Designing a nanobody against a MerR family regulator

The starting design is a nanobody modelled against a largely helical surface of its target, a DNA-binding transcriptional regulator of the MerR family from Atopomonas. Every structure and binding outcome here is a computer prediction, and none has been measured in an experiment.

Target sequence: MRIADVEQHTGISRHTVRYYERIGLLSAPPRSANNYRQYSAACLTRLRFIRDAQEMGFSLEEIRQIVALQADGQITCADGALLIWQKRQQIAERLAQLTRLDSFLATEQERLVHSAREHGYPLAAELLPAAEDSLR

Starting nanobody: EVQLVESGGGLVQAGGSLRLSCAASGSSFGSFFMRWYRQAPGKQRELVASISLGGRTEYVDSVKGRFTISRDNAENTLYLQMNSLKPEDTAVYYCWDWLLQLLRGDYWGQGTQVTVSS

The two are predicted to dock like this:
């Protein structure tokens, strides 16, 4: 199939597909008699795999290392477990950082709401507590 | 090692229904992205449906409204409910799992044959 078919089936732009070819994530496809690139069904499967990995937070360099290991047929379950463990540690770090930021912002939000009430300023509805327990 | 086993195929009349299942050995199946593919005689294997980690589903146009992909995390099983089957749905159906793609590359099970008679 041609590059336009790949774009339609995967939603991945031709610019991105060509970039992956340039950096070695995809093998250069064979060309037709008219000198057009001919992409296989296996190519679509690999493109979707790369997109999935990026959605999970893998960098293109990490994906290149995975693809290189697969080409050698040398990924063990232990190797896979380590790759996933490393990604989980990166995610845990980001979660901790975001949790600290959210806690800080929640504290500052509460202080500003308190100040607004002391000064008689109106508050947006999003800052008002839910009325569920208004009688309790 | 983890292997994919597709089942639930068979011979069915047009307009009928089938439910395909996919299971894997071990406890790690079904953790990320999962897909169903199919391959008709003389054709390339093609995507049918996808389900993501968050439960978002996608379908190719030819099966929208007729097929439903789902998974059961308690049973580690992927499903494809196929309704209003047509002769052009005749193919070998394969499941796909992102983790197995990571570990084994281009790995495919034997698949399950679906044959829809007119």
């Amino acid at each position: 199939m041609r590059i336009a078919d790949v774009e339609q089936h995967t939603g991945i732009s031709r610019h991105t597909v060509r970039y992956y070819e340039r950096i070695g994530l995809l093998s250069a496809p064979p060309r037709s008699a008219n000198n057009y690139r001919q992409y296989s069904a296996a190519c679509l499967t690999r493109l979707r795999f790369i997109r999935d990995a990026q959605e999970m937070g893998f960098s293109l360099e990490e994906i290149r290392q995975i693809v290189a290991l697969q080409a050698d047929g040398q990924i063990t379950c232990a190797d896979g477990a380590l790759l996933i463990w490393q990604k989980r540690q990166q995610i845990a770090e980001r979660l901790a950082q975001l949790t600290r930021l959210d806690s800080f912002l929640a504290t500052e939000q509460e202080r500003l709401v308190h100040s607004a009430r002391e000064h008689g300023y109106p508050l947006a509805a999003e800052l008002l507590p839910a009325a569920e327990d208004s009688l309790r | 090692e983890v292997q994919l086993v597709e089942s639930g195929g068979g011979l069915v009349q047009a307009g009928g229904s089938l439910r395909l299942s996919c299971a894997a050995s071990g406890s790690s199946f079904g953790s990320f992205f999962m897909r169903w593919y199919r391959q008709a005689p003389g054709k390339q294997r093609e995507l049918v449906a996808s389900i993501s980690l968050g439960g978002r589903t996608e379908y190719v146009d030819s099966v929208k409204g007729r097929f439903t992909i789902s998974r059961d995390n308690a049973e580690n099983t992927l499903y494809l409910q196929m309704n209003s089957l047509k002769p052009e749905d005749t193919a070998v159906y394969y499941c796909w799992d992102w983790l197995l793609q990571l570990l084994r590359g281009d790995y495919w099970g034997q698949g399950t044959q679906v044959t829809v008679s007119s």

Residues are numbered sequentially along each chain, not by an antibody scheme. In the nanobody's first binding loop, CDR1, F32 and F33 rest on the target helix carrying D52, E55 and M56, and R35 forms a salt bridge with D52. R56 in CDR2 pairs with target E55. In CDR3, W98, Q101 and L102 gather around target F49, while framework residues Q44 and L47 meet target A41 and R48. Each new design is made from the best design so far and compared with it.

Q: F32 in CDR1 leans on target M56. What happens when F32G removes its side chain?

A: The modelled interaction gets stronger, and F32G is carried forward. Glycine has no consistent contact with the target, and nanobody R35 now lies near target R48, another positive charge. Neither change explains the gain, though glycine may let the loop settle more easily.

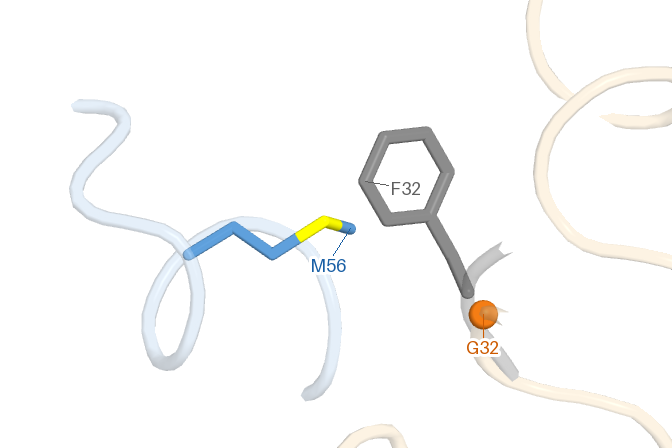
F32G beside target M56, with the old side chain in gray, the new residue in orange and the target in blue. Each close-up shows one of several predicted models, with close polar atoms joined by dashes; the text follows the consensus of the predictions, so the two can differ.

Q: L102 in CDR3 sits against target F49 and I66, and its backbone hydrogen bonds to target Q70. How does the smaller, more polar L102T fare?

A: It is far less likely to bind, by the model, which cannot place the nanobody reliably. Threonine probably covers this nonpolar patch poorly, so leucine stays.

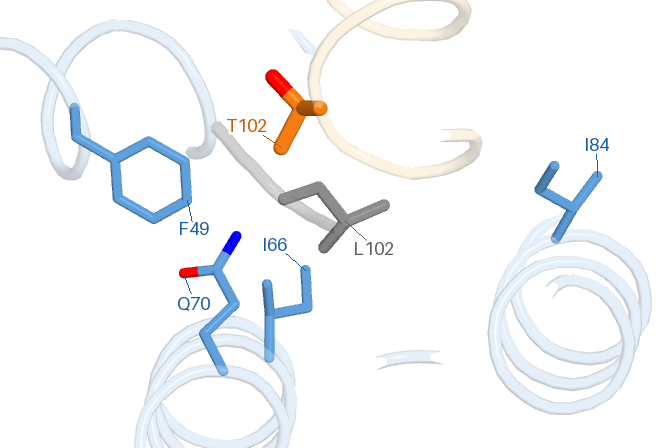
L102T with target F49, I66, Q70 and I84.

Q: In CDR3, W98 lies against target F49, D52, A53, M56 and F58 and hydrogen bonds to the F49 backbone. Nanobody L103 touches target I75 and C77, with a backbone-to-backbone hydrogen bond to I75. What do W98M and L103A do together?

A: The modelled interaction gets much weaker, with no dependable pose, and both are dropped. Each removes nonpolar bulk, which may matter, but this design cannot separate their effects.

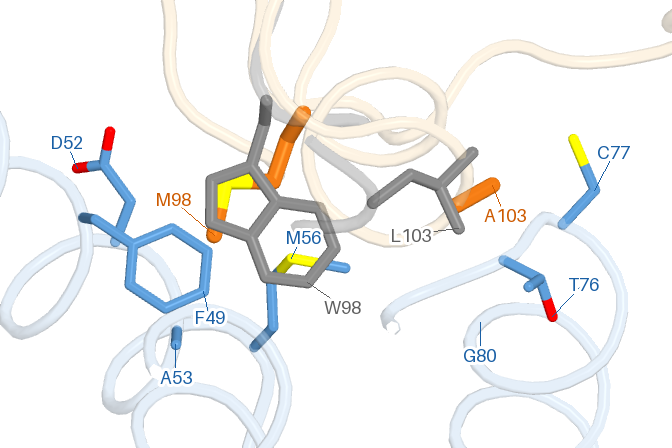
W98M and L103A with target F49, D52, A53, M56, T76, C77 and G80.

Q: W98F keeps an aromatic ring where the nanobody's tryptophan meets the target from F49 to F58. What follows?

A: Binding becomes far less likely, by the model, and no clear arrangement emerges. Phenylalanine is smaller and lacks the ring NH that can donate a hydrogen bond, so aromatic character alone seems insufficient. W98 stays.

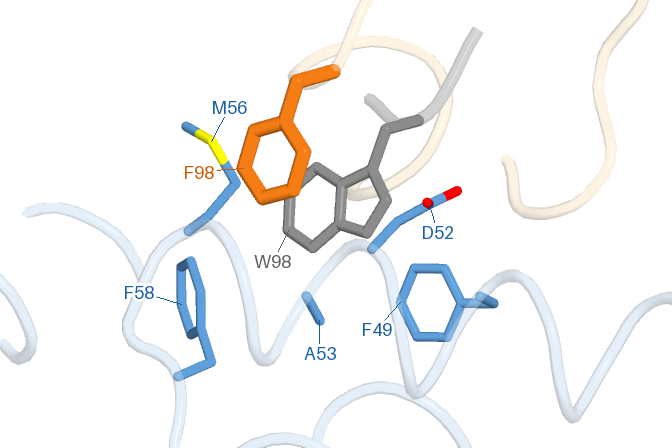
W98F with target F49, D52, A53, M56 and F58.

Q: In CDR2 of the best design so far, L53 rests on target M56, and R56 only grazes target E55. What comes of L53P with R56L?

A: This design is more likely to bind, by the model, and both substitutions join F32G. Neither new residue holds a lasting contact with the target, so the contacts leave the gain unexplained. Proline can restrict a loop's shape, but either substitution could be responsible.

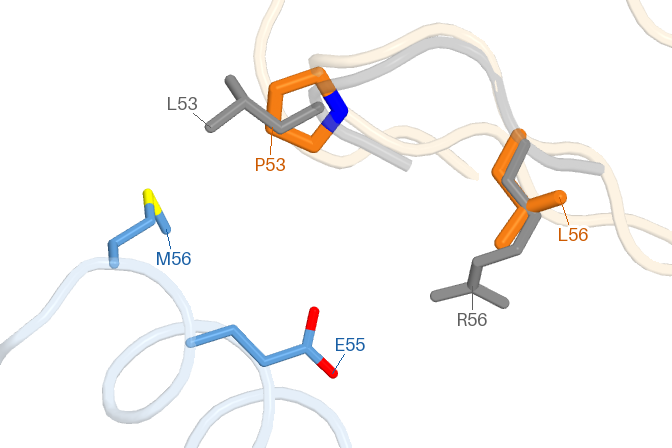
L53P and R56L with target E55 and M56.

Q: In CDR1, F33 covers target D52, E55 and M56. Nearby R35 forms its salt bridge with D52, touches target R48, and sits close to the positive charges of both R48 and target R51. How do F33Y and R35I change things?

A: The modelled interaction weakens greatly, leaving no trustworthy pose, and neither is kept. Losing the salt bridge may outweigh any relief from charge repulsion, or the tyrosine hydroxyl may fit badly. The two effects cannot be told apart here.

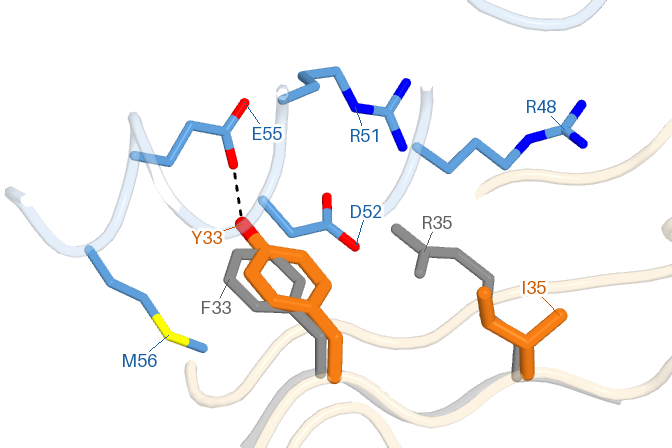
F33Y and R35I with target R48, R51, D52, E55 and M56.

Q: G105 in CDR3 just brushes target Q70. What does adding a polar side chain with G105Q do?

A: It strengthens the modelled interaction and becomes part of the best design so far. Q105 now lies against target Q70. Elsewhere, nanobody L102 gains target I75, while W98 loses target F58. Glutamine's length and polarity plausibly suit the polar Q70, and a small shift of the loop may also contribute.

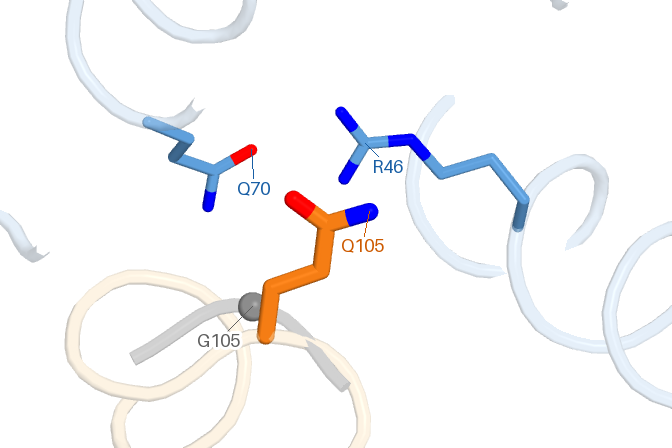
G105Q with target R46 and Q70.

Q: The ring of nanobody F33 spans target D52, E55 and M56. What if F33I puts a branched aliphatic side chain there?

A: By the model, the design is much less likely to bind, so F33 remains. Isoleucine reaches D52 and M56 but misses E55. Nanobody L102 also loses target I75, L103 loses target C77, and R35 is no longer near the charge of target R48. A broad, flat ring probably covers this helix better and helps seat the other loops.

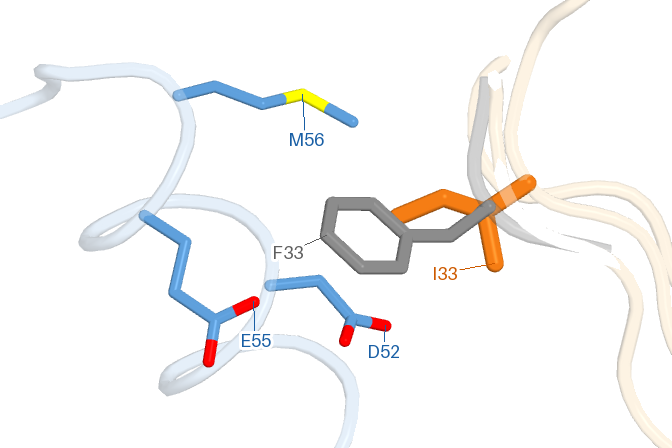
F33I with target D52, E55 and M56.

Q: W96, at the base of CDR3, contacts target T45 and F49. What is the effect of the positively charged W96R?

A: A much weaker modelled interaction results, and the substitution is dropped. Arginine only skims T45 and no longer meets F49, while nanobody L102 loses target I75. A flexible, charged chain seems a poor replacement for tryptophan's wide face.

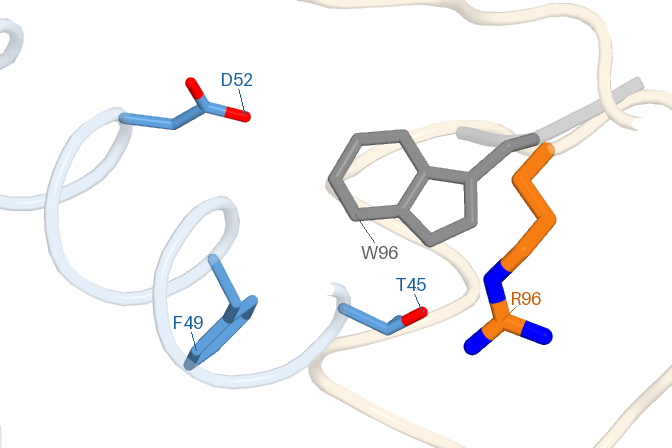
W96R with target T45, F49 and D52.

Q: Nanobody L102 now touches target F49, I66 and I75 and keeps its backbone bond to Q70. What happens with its isomer, in L102I?

A: The design is far less likely to bind, by the model, and its placement becomes uncertain. Isoleucine matches leucine in size but, like threonine, branches right next to the backbone. This suggests that shape matters here as well as hydrophobicity. Leucine is retained.

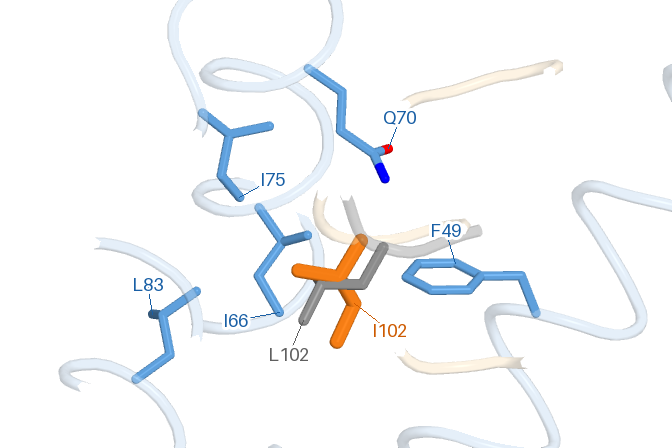
L102I with target F49, I66, Q70, I75 and L83.

Q: L103 in CDR3 lies against target I75 and C77, where a loop runs into a helix. How does L103R fare?

A: The modelled interaction gets far weaker, without a reliable pose to inspect. Placing a long, charged side chain against these nonpolar residues is probably costly, and L103 stays.

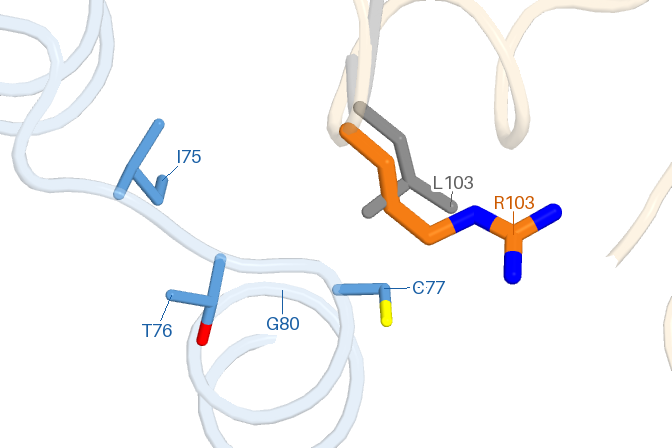
L103R with target I75, T76, C77 and G80.

Q: W96F offers a smaller, uncharged ring where nanobody W96 meets target T45 and F49. What does the model make of it?

A: It finds binding much less likely, so W96 is kept. Phenylalanine makes no persistent target contact, and nanobody L102 again loses target I75. Together with W96R, this suggests that the position depends on the reach and area of tryptophan's double ring.

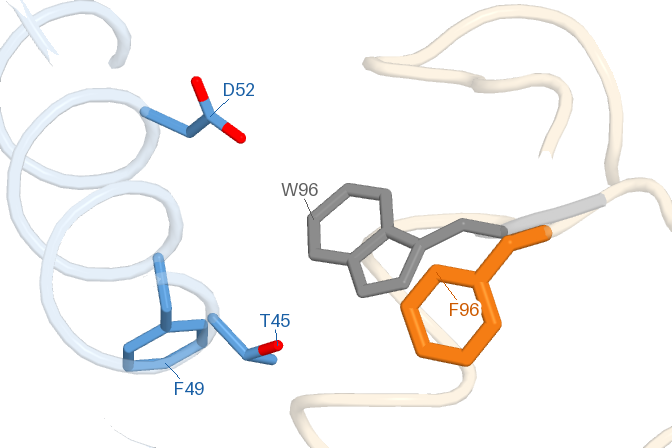
W96F with target T45, F49 and D52.

Q: Nanobody W98 now contacts target F49, D52, A53 and M56 and still bonds to the F49 backbone. What does W98M do with L103 left in place?

A: The modelled interaction weakens sharply, and tryptophan stays. Methionine keeps D52, A53 and M56 but loses both the contact and the hydrogen bond with F49. Nanobody L102 trades target I66 and I75 for F58, and L103 also loses I75. W98M is thus damaging without L103A. Like phenylalanine, methionine lacks tryptophan's size and its hydrogen bond donor, which may together hold CDR3 in position.

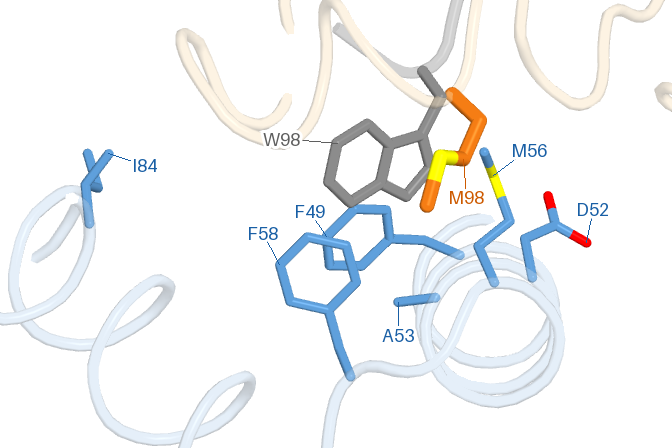
W98M with target F49, D52, A53, M56, F58 and I84.

Q: L102Y brings a ring with a hydroxyl group to the nanobody leucine's place among target F49, I66 and I75. What is the result?

A: Binding is far less likely, by the model, which settles on no convincing pose. Tyrosine may be too long, or its hydroxyl may lack a partner in these nonpolar surroundings. The substitution is not kept.

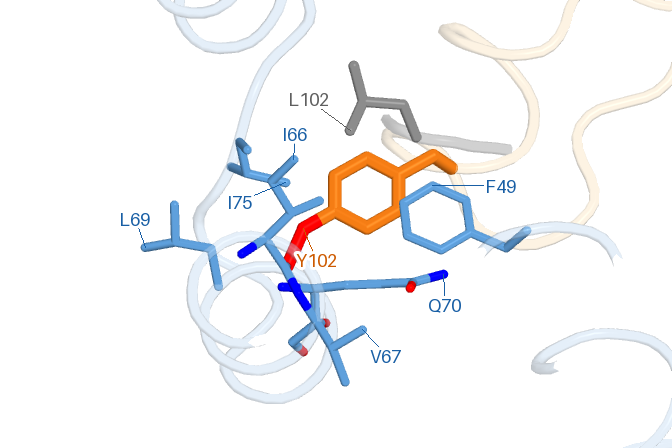
L102Y with target F49, I66, V67, L69, Q70 and I75.

Q: L102F puts the same ring, without the hydroxyl, where leucine touches target F49, I66 and I75. How does it compare with the best design so far?

A: The modelled interaction gets weaker, though by less than with the other substitutions at this position, and leucine stays. Phenylalanine keeps F49, I66 and the backbone bond to Q70, and newly reaches target G80, L83 and I84. However, it loses I75, and nanobody L103 loses target C77. The site seems to admit a larger nonpolar group at the price of disturbing its neighbors, so touching more of the target need not help.

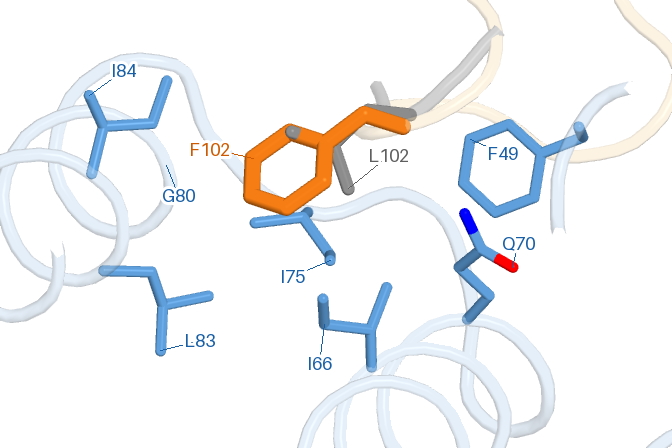
L102F with target F49, I66, Q70, I75, G80, L83 and I84.

The best design overall carries F32G, L53P, R56L and G105Q. By the model, it is far more likely to bind than the starting design, although confidence in its predicted interface is only moderate.

Final nanobody: EVQLVESGGGLVQAGGSLRLSCAASGSSFGSGFMRWYRQAPGKQRELVASISPGGLTEYVDSVKGRFTISRDNAENTLYLQMNSLKPEDTAVYYCWDWLLQLLRQDYWGQGTQVTVSS

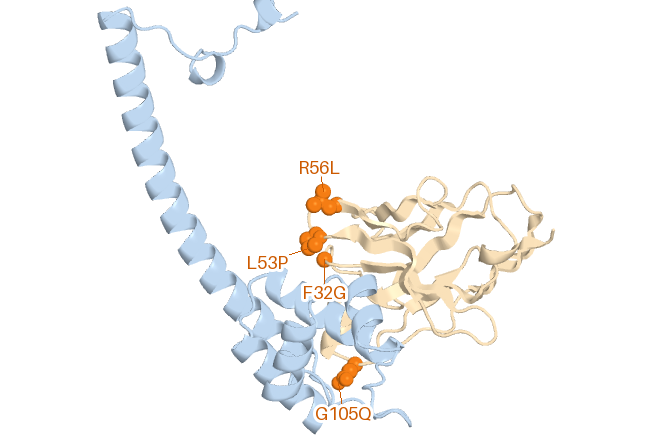
The whole final complex, with the target in pale blue, the nanobody in pale orange and the side chains that differ from the start as orange spheres.

Against this target, the predictions favor a closely fitted nonpolar CDR3. They prefer tryptophan at nanobody position 96, against target T45 and F49, and again at 98, where it covers the helix from F49 to M56 and bonds to its backbone. Leucine is favored at 102, among target F49, I66 and I75, and at 103, against target I75 and C77. Beside this core, the backbones of nanobody Q101 and L102 bond to target Q70, glutamine at 105 adds a contact with that residue, and nanobody R104 rests on target Q74.

In CDR1, the predictions favor phenylalanine at 33. The best design also keeps the salt bridge from nanobody R35 to target D52 and the framework contacts of Q44 and L47, though no design tests these separately. Glycine at 32 and the pairing of proline at 53 with leucine at 56 are favored even without stable target contacts. The changes to avoid, by the model, are shrinking either tryptophan, putting arginine at 96 or 103, replacing the ring at 33 with isoleucine, and giving 102 a side chain that is polar, bulkier or branched next to the backbone.